# Designing a minibinder against a DUF6883 domain

The starting design is a 66-residue minibinder whose two helices lie against a DUF6883 domain-containing protein from Cyanophyceae. All structures and binding effects described here come from computation, not experiment.

Target: MKLPNFQNAFIDIQKLRDYSLNQNHSRGKHKARLFAAILDLQSADADILEEIIRNAINQEEAILGMQDQYGQRYTVDFEITRNQNTAPVRTTWIIRPDEDFPRLTSCFIVRKR

Starting design: DEEEESKSSRRIGYRAQQMFEDYRYILANYIQEYIEASGSGRKKVIRLIEDLHRDFMRELRKLLSQ

In silico complex, binder last:
């Protein structure tokens, strides 16, 4: 199954720029270091990452996650290849009880054995 | 107002859950980096994990002091 209503997905580009890809953010730096080191994705590339994510949720299957009082969760995993490097990336999503579209909650490179 | 406090508590709970999920995923990556590293590389990863925990606790305190 694909992420429900992926065409209307909400991606907070400022969070990608200022947190997930921001090596100077107190907590986000822990994610940003891998995006920069492996895929050469920096804060300035937030728009590129958003486009990659939107293409991925259009192509890939979603895995159903936990449902609770905050909503129904999903995971969409895919690979990004940039500059001859390839890394698996996990995106997590929530559809809130009073909404019908998914919101990006997290985006990070997965280190796998 | 009881309803206002309930909505604020739900927002705090939601935010805390999101923060905890991020923390969990980042820590899992650092554990994998530790497994792959050796010698001084492992000590570096331990320091990154300690930094992660400190950052998480700081943000959690901010959230709970609203």

The binder's first helix runs from the target's Tyr70 loop, across a strand bearing Phe108, to the basic tail around Arg111. Its second helix meets the target between Ser26 and His30. Each mutant is compared with the working design, the best so far, which is initially this starting sequence.

## 1. Y14Q and E59V

The mutant carrying Y14Q and E59V comes out behind in the prediction and is set aside. Binder Tyr14 rests against target Tyr70, with a backbone hydrogen bond between them, and binder Glu59 touches target Arg27. Neither new residue keeps a steady contact. The pose shifts, and binder Gln17 loses its hold on target Asp68, Tyr70 and Arg73. Either replacement could be responsible.

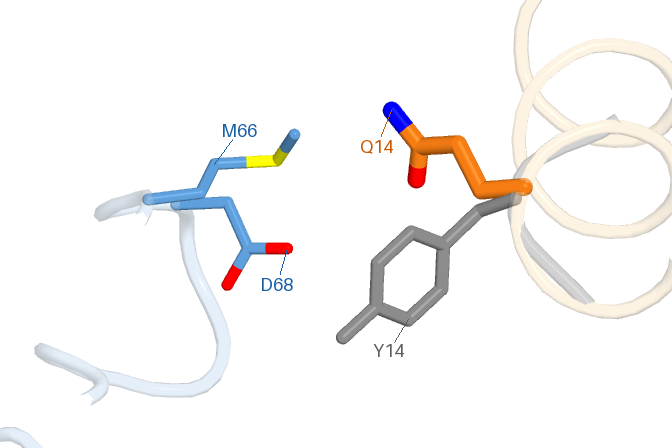
Y14Q near target Met66 and Asp68, with the old binder overlaid on the new pose; in the close-ups, old side chains are gray, new ones orange and target residues blue. The close-ups each come from a single predicted structure, whose polar contacts are dashed; the description keeps to bonds found in a majority of the models.

## 2. Y14F and D51E

With Y14F and D51E, the mutant outperforms in silico and becomes the working design. Binder Phe14 keeps the contacts with target Tyr70 and also reaches Ile94, a nonpolar neighbor suited to a ring without a hydroxyl. Binder Asp51 only grazes target His30, whereas the longer Glu51 lies against His30 and Lys29 and forms a salt bridge with the lysine. Both changes are plausible contributors.

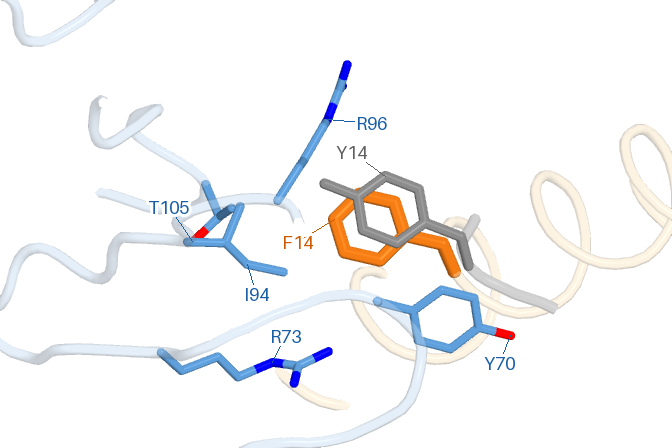
Y14F among target Tyr70, Arg73, Ile94, Arg96 and Thr105.

## 3. R10Y

R10Y makes no clear difference to the prediction and is not kept. Binder Arg10 leans on target Tyr70, and tyrosine does the same, apparently exchanging one adequate surface for another.

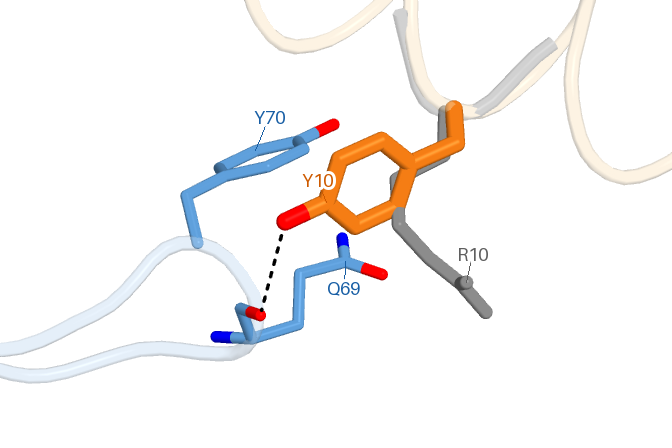
R10Y beside target Gln69 and Tyr70.

## 4. Q32P

The Q32P replacement is expected to hurt and is dropped. Binder Gln32 lies along target Arg111, Lys112 and Arg113, but proline touches only Arg113. On the second helix, binder Glu51 and Asp55 also lose contacts with the target's Lys29–His30 patch. Proline cannot donate a backbone hydrogen bond, so a distorted first helix may explain these distant effects.

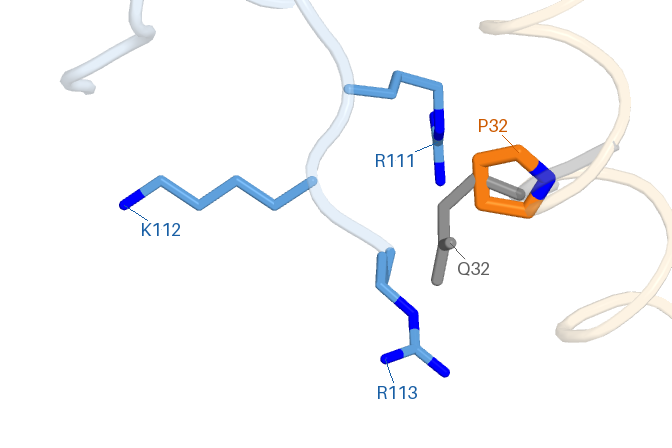
Q32P beside target Arg111, Lys112 and Arg113.

## 5. Q17L and Q18E

Together, Q17L and Q18E underperform in silico, so the working design stands. Binder Gln17 hydrogen-bonds to target Asp68 and Arg73, its amide being both donor and acceptor. Leucine keeps only the contact with target Tyr70, and binder Phe14 loses its backbone hydrogen bond to that residue. Binder Glu18 trades contact with target Thr105 for a salt bridge to Lys15. The lost hydrogen bonds are a likely cost, though this mutant alone cannot separate the replacements.

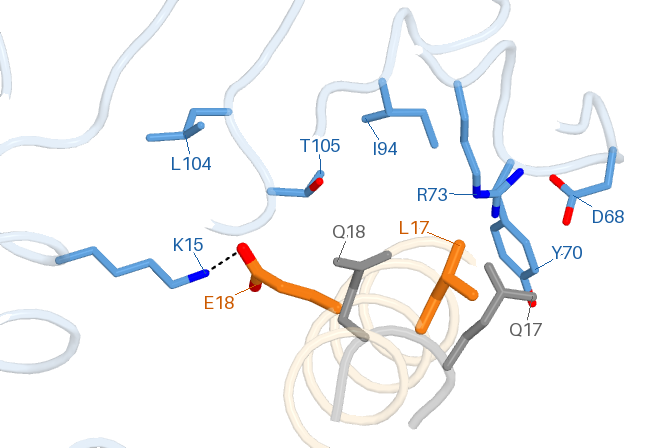
Q17L and Q18E with target Lys15, Asp68, Tyr70, Arg73, Ile94, Leu104 and Thr105.

## 6. D55P

D55P falls far behind in the prediction and is discarded. Binder Asp55 touches target Ser26, forms a salt bridge with Lys29 and hydrogen-bonds to His30. Proline holds none of these, and contacts on the first helix slip too. The loss probably reflects both a missing carboxylate and a disrupted second helix.

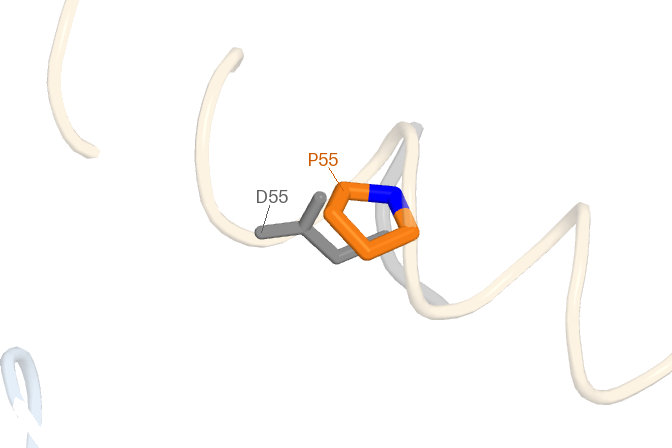
D55P, with the old binder overlaid on the new pose and no target residue near enough to draw.

## 7. F14Y and Q18K

The combination of F14Y and Q18K comes out level in the prediction and is not adopted. The pose shifts, and binder residue 14 leaves target Tyr70 and Ile94 for Met66 and Arg73. Binder Lys18 finds no steady partner in place of target Thr105, and binder Gln17 loses its bond to target Asp68. New contacts may compensate, including a salt bridge from binder Glu21 to target Arg90.

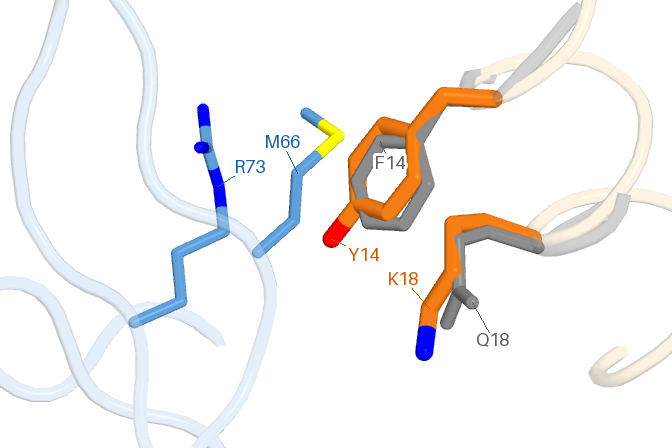
F14Y and Q18K with target Met66 and Arg73, the old binder overlaid on the new pose.

## 8. Q18E

On its own, Q18E is neutral in silico, and glutamine stays. The binder again exchanges contact with target Thr105 for a salt bridge to Lys15, apparently an even trade. This points to Q17L as the likelier liability in mutant 5.

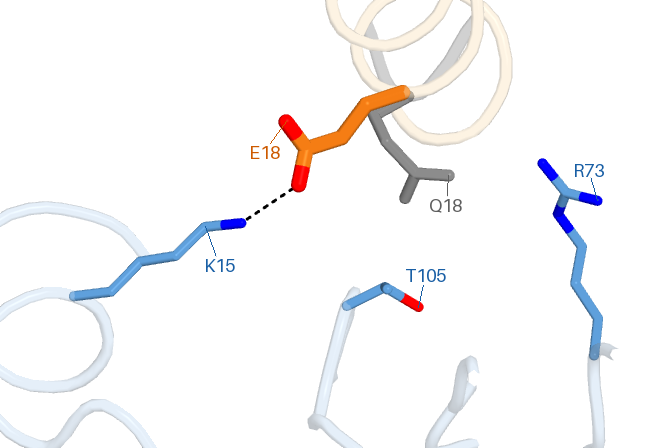
Q18E near target Lys15, Arg73 and Thr105.

## 9. Y25A

Y25A is expected to help and joins the working design. Binder Tyr25 touches target Arg90 and Phe108, while alanine touches only Phe108. The contacts do not explain the gain. Alanine favors helix formation, and its small size may let the helix sit more comfortably against the target's strand.

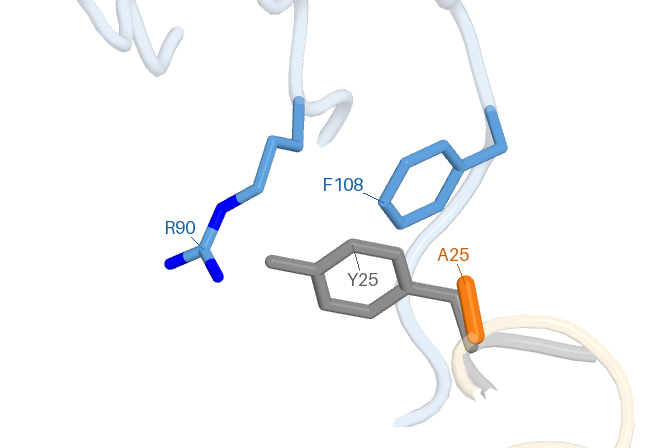
Y25A beside target Arg90 and Phe108.

## 10. G13M and Q18T

The mutant with G13M and Q18T comes out behind in the prediction and is not retained. Binder Met13 presses against target Tyr70, which glycine only brushes, while binder Thr18 nearly loses touch with target Thr105. Hydrogen bonds from binder Phe14 to target Tyr70 and from binder Gln17 to target Asp68 disappear. Methionine may crowd the loop, or β-branched threonine may suit the helix poorly.

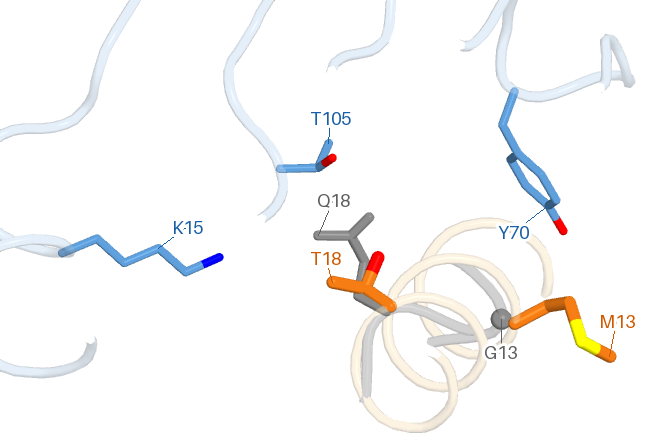
G13M and Q18T with target Lys15, Tyr70 and Thr105.

## 11. Q32V

With Q32V the prediction is essentially unchanged, and the working design keeps glutamine. Binder Val32 gives up target Lys112 but retains Arg111 and Arg113. This tolerance suggests that proline's cost here arises more from the backbone than from losing the amide.

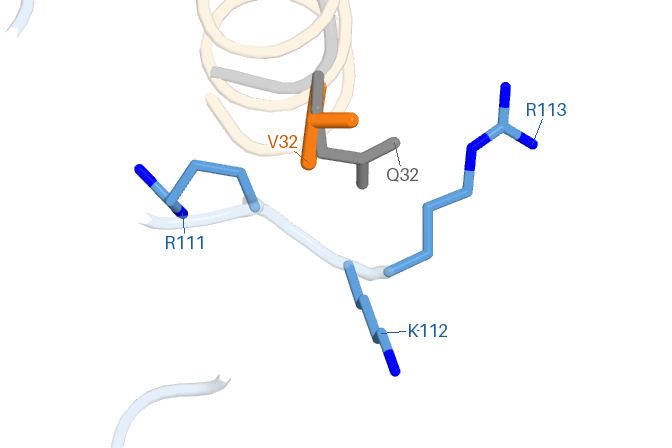
Q32V beside target Arg111, Lys112 and Arg113.

## 12. N29D

N29D underperforms severely in silico and is rejected. Binder Asn29 nestles against target Leu34 and Arg111 and hydrogen-bonds to the backbone of Ile109 and Arg111. With aspartate, the binder cannot be placed reliably at all. Although similar in shape, aspartate lacks the amide's hydrogen-bond donor and would probably set a negative charge against a backbone carbonyl.

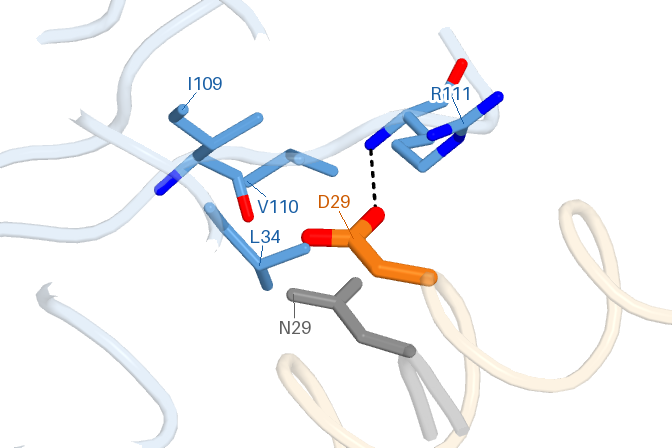
N29D with target Leu34, Ile109, Val110 and Arg111.

## 13. Q18Y

Q18Y is expected to hurt greatly and goes no further. Where glutamine simply touches target Thr105, binder Tyr18 lies against both Lys15 and Thr105, hydrogen-bonding to the former and to the backbone of the latter. However, binder Arg10 and Gln17 lose their hydrogen bonds to target Gln69 and Asp68. The bulky ring may win its local contacts by pushing the helix out of position.

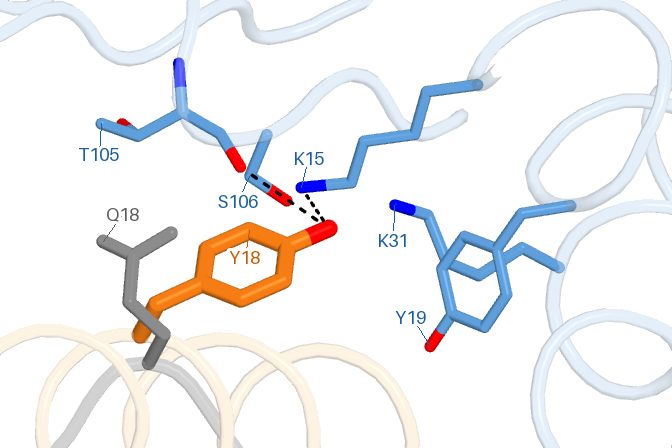
Q18Y among target Lys15, Tyr19, Lys31, Thr105 and Ser106.

## 14. Y30Q and E59G

Y30Q and E59G together leave the prediction about where it stands, and neither is kept. Binder Tyr30 hydrogen-bonds to target His30 and rests against it and Arg33, while binder Glu59 bonds to target Ser26 and pairs with Arg27. Glutamine only skims His30, glycine only skims Arg27, and binder Glu33 loses its salt bridge to target Arg33. The contacts do not explain why so much loss is tolerated.

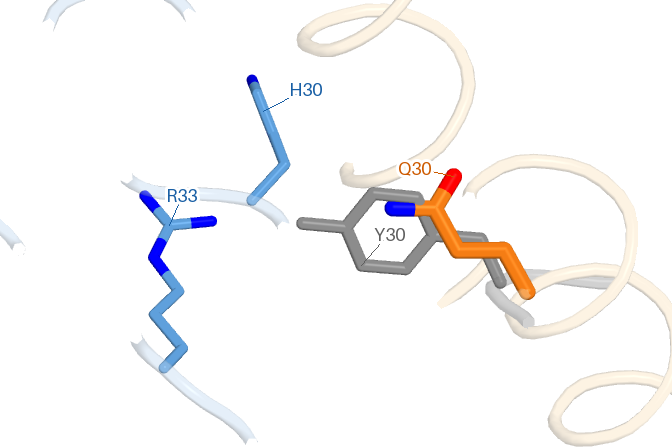
Y30Q beside target His30 and Arg33.

## 15. I26M

The I26M mutant comes out ahead in the prediction and becomes the working design. Binder Ile26 sits against target His30 and Lys31. Methionine keeps both and extends to Phe108. Its longer, flexible side chain probably fills this space better, and its sulfur is a good partner for an aromatic ring.

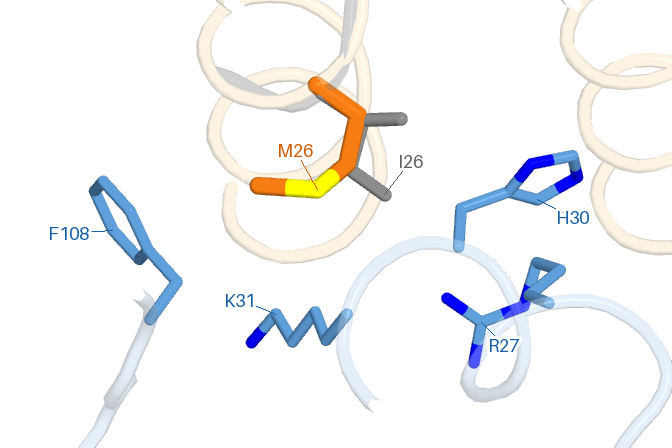
I26M among target Arg27, His30, Lys31 and Phe108.

## 16. Q18E

Repeated alongside Ala25 and Met26, Q18E comes out even in the prediction and is left out. Binder Glu18 once more swaps target Thr105 for a salt bridge with Lys15. The cost of removing water from the charges may offset their attraction.

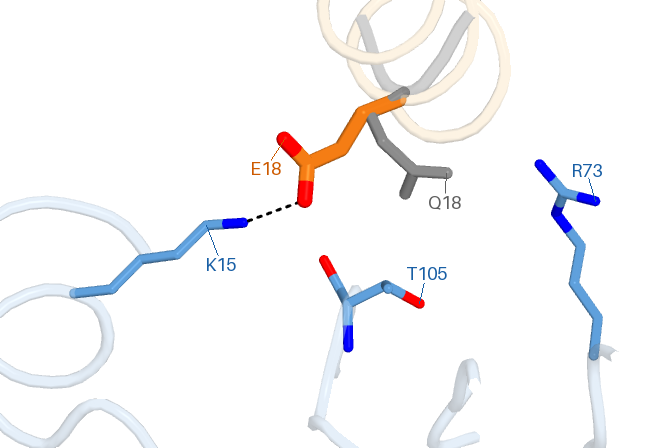
Q18E near target Lys15, Arg73 and Thr105.

## 17. R10Y

In the current working design, R10Y has no appreciable effect in silico, so arginine remains. Binder Arg10 hydrogen-bonds to the backbone of target Gln69. Tyrosine also makes such a bond and adds contact with Tyr70, but this end of the interface seems indifferent to the exchange.

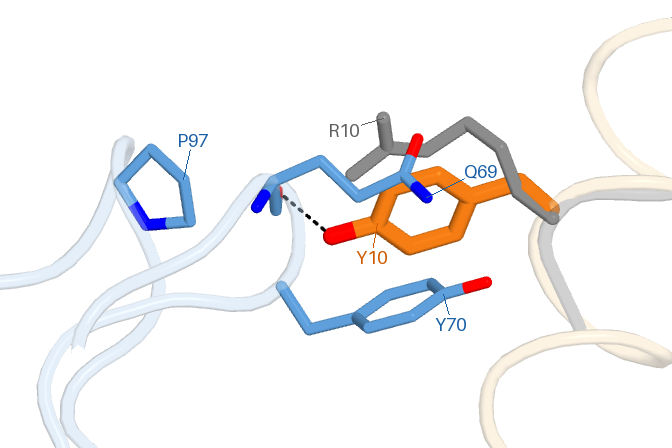
R10Y with target Gln69, Tyr70 and Pro97.

## The final design

The best design is mutant 15, which carries Y14F, Y25A, I26M and D51E. It comes out far ahead of the starting design in the prediction, with a confidently modelled interface.

Final design: DEEEESKSSRRIGFRAQQMFEDYRAMLANYIQEYIEASGSGRKKVIRLIEELHRDFMRELRKLLSQ

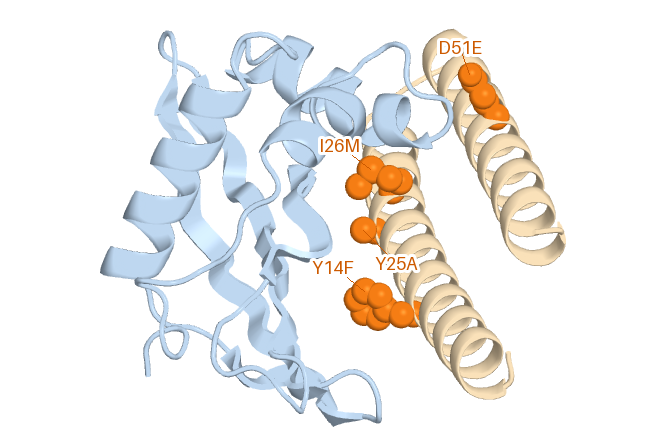
The final complex, with the target pale blue, the binder pale orange and the side chains that differ from the start as orange spheres.

## What this target wants from a binder

The predictions favor a first helix with a precise polar anchor: binder Asn29, whose amide bonds to the backbone of target Ile109 and Arg111. Nearby, they favor a small residue at binder position 25 and a flexible hydrophobic one at 26, with Ala25 and Met26 both meeting target Phe108. Binder Asp22 bonds to target Tyr19, Lys31 and Ser106 in the model, although no mutant tests it.

Toward the target's Tyr70 loop, the favored pattern is an aromatic ring at binder position 14 and an amide at 17 that bridges target Asp68 and Arg73. On the second helix, it is acidic side chains at 51 and 55, facing target Lys29 and His30. The evidence for positions 14, 17 and 51 comes from double mutants, and that for 55 only from proline.

Binder positions 10 and 32 allow some variation, as do 30 and 59 when changed together, and 18 accepts glutamine or glutamate. The predictions argue against aspartate at 29, bulky tyrosine at 18, and proline at helical positions 32 and 55. They give little reason to add a contact at the expense of the hydrogen bonds around it.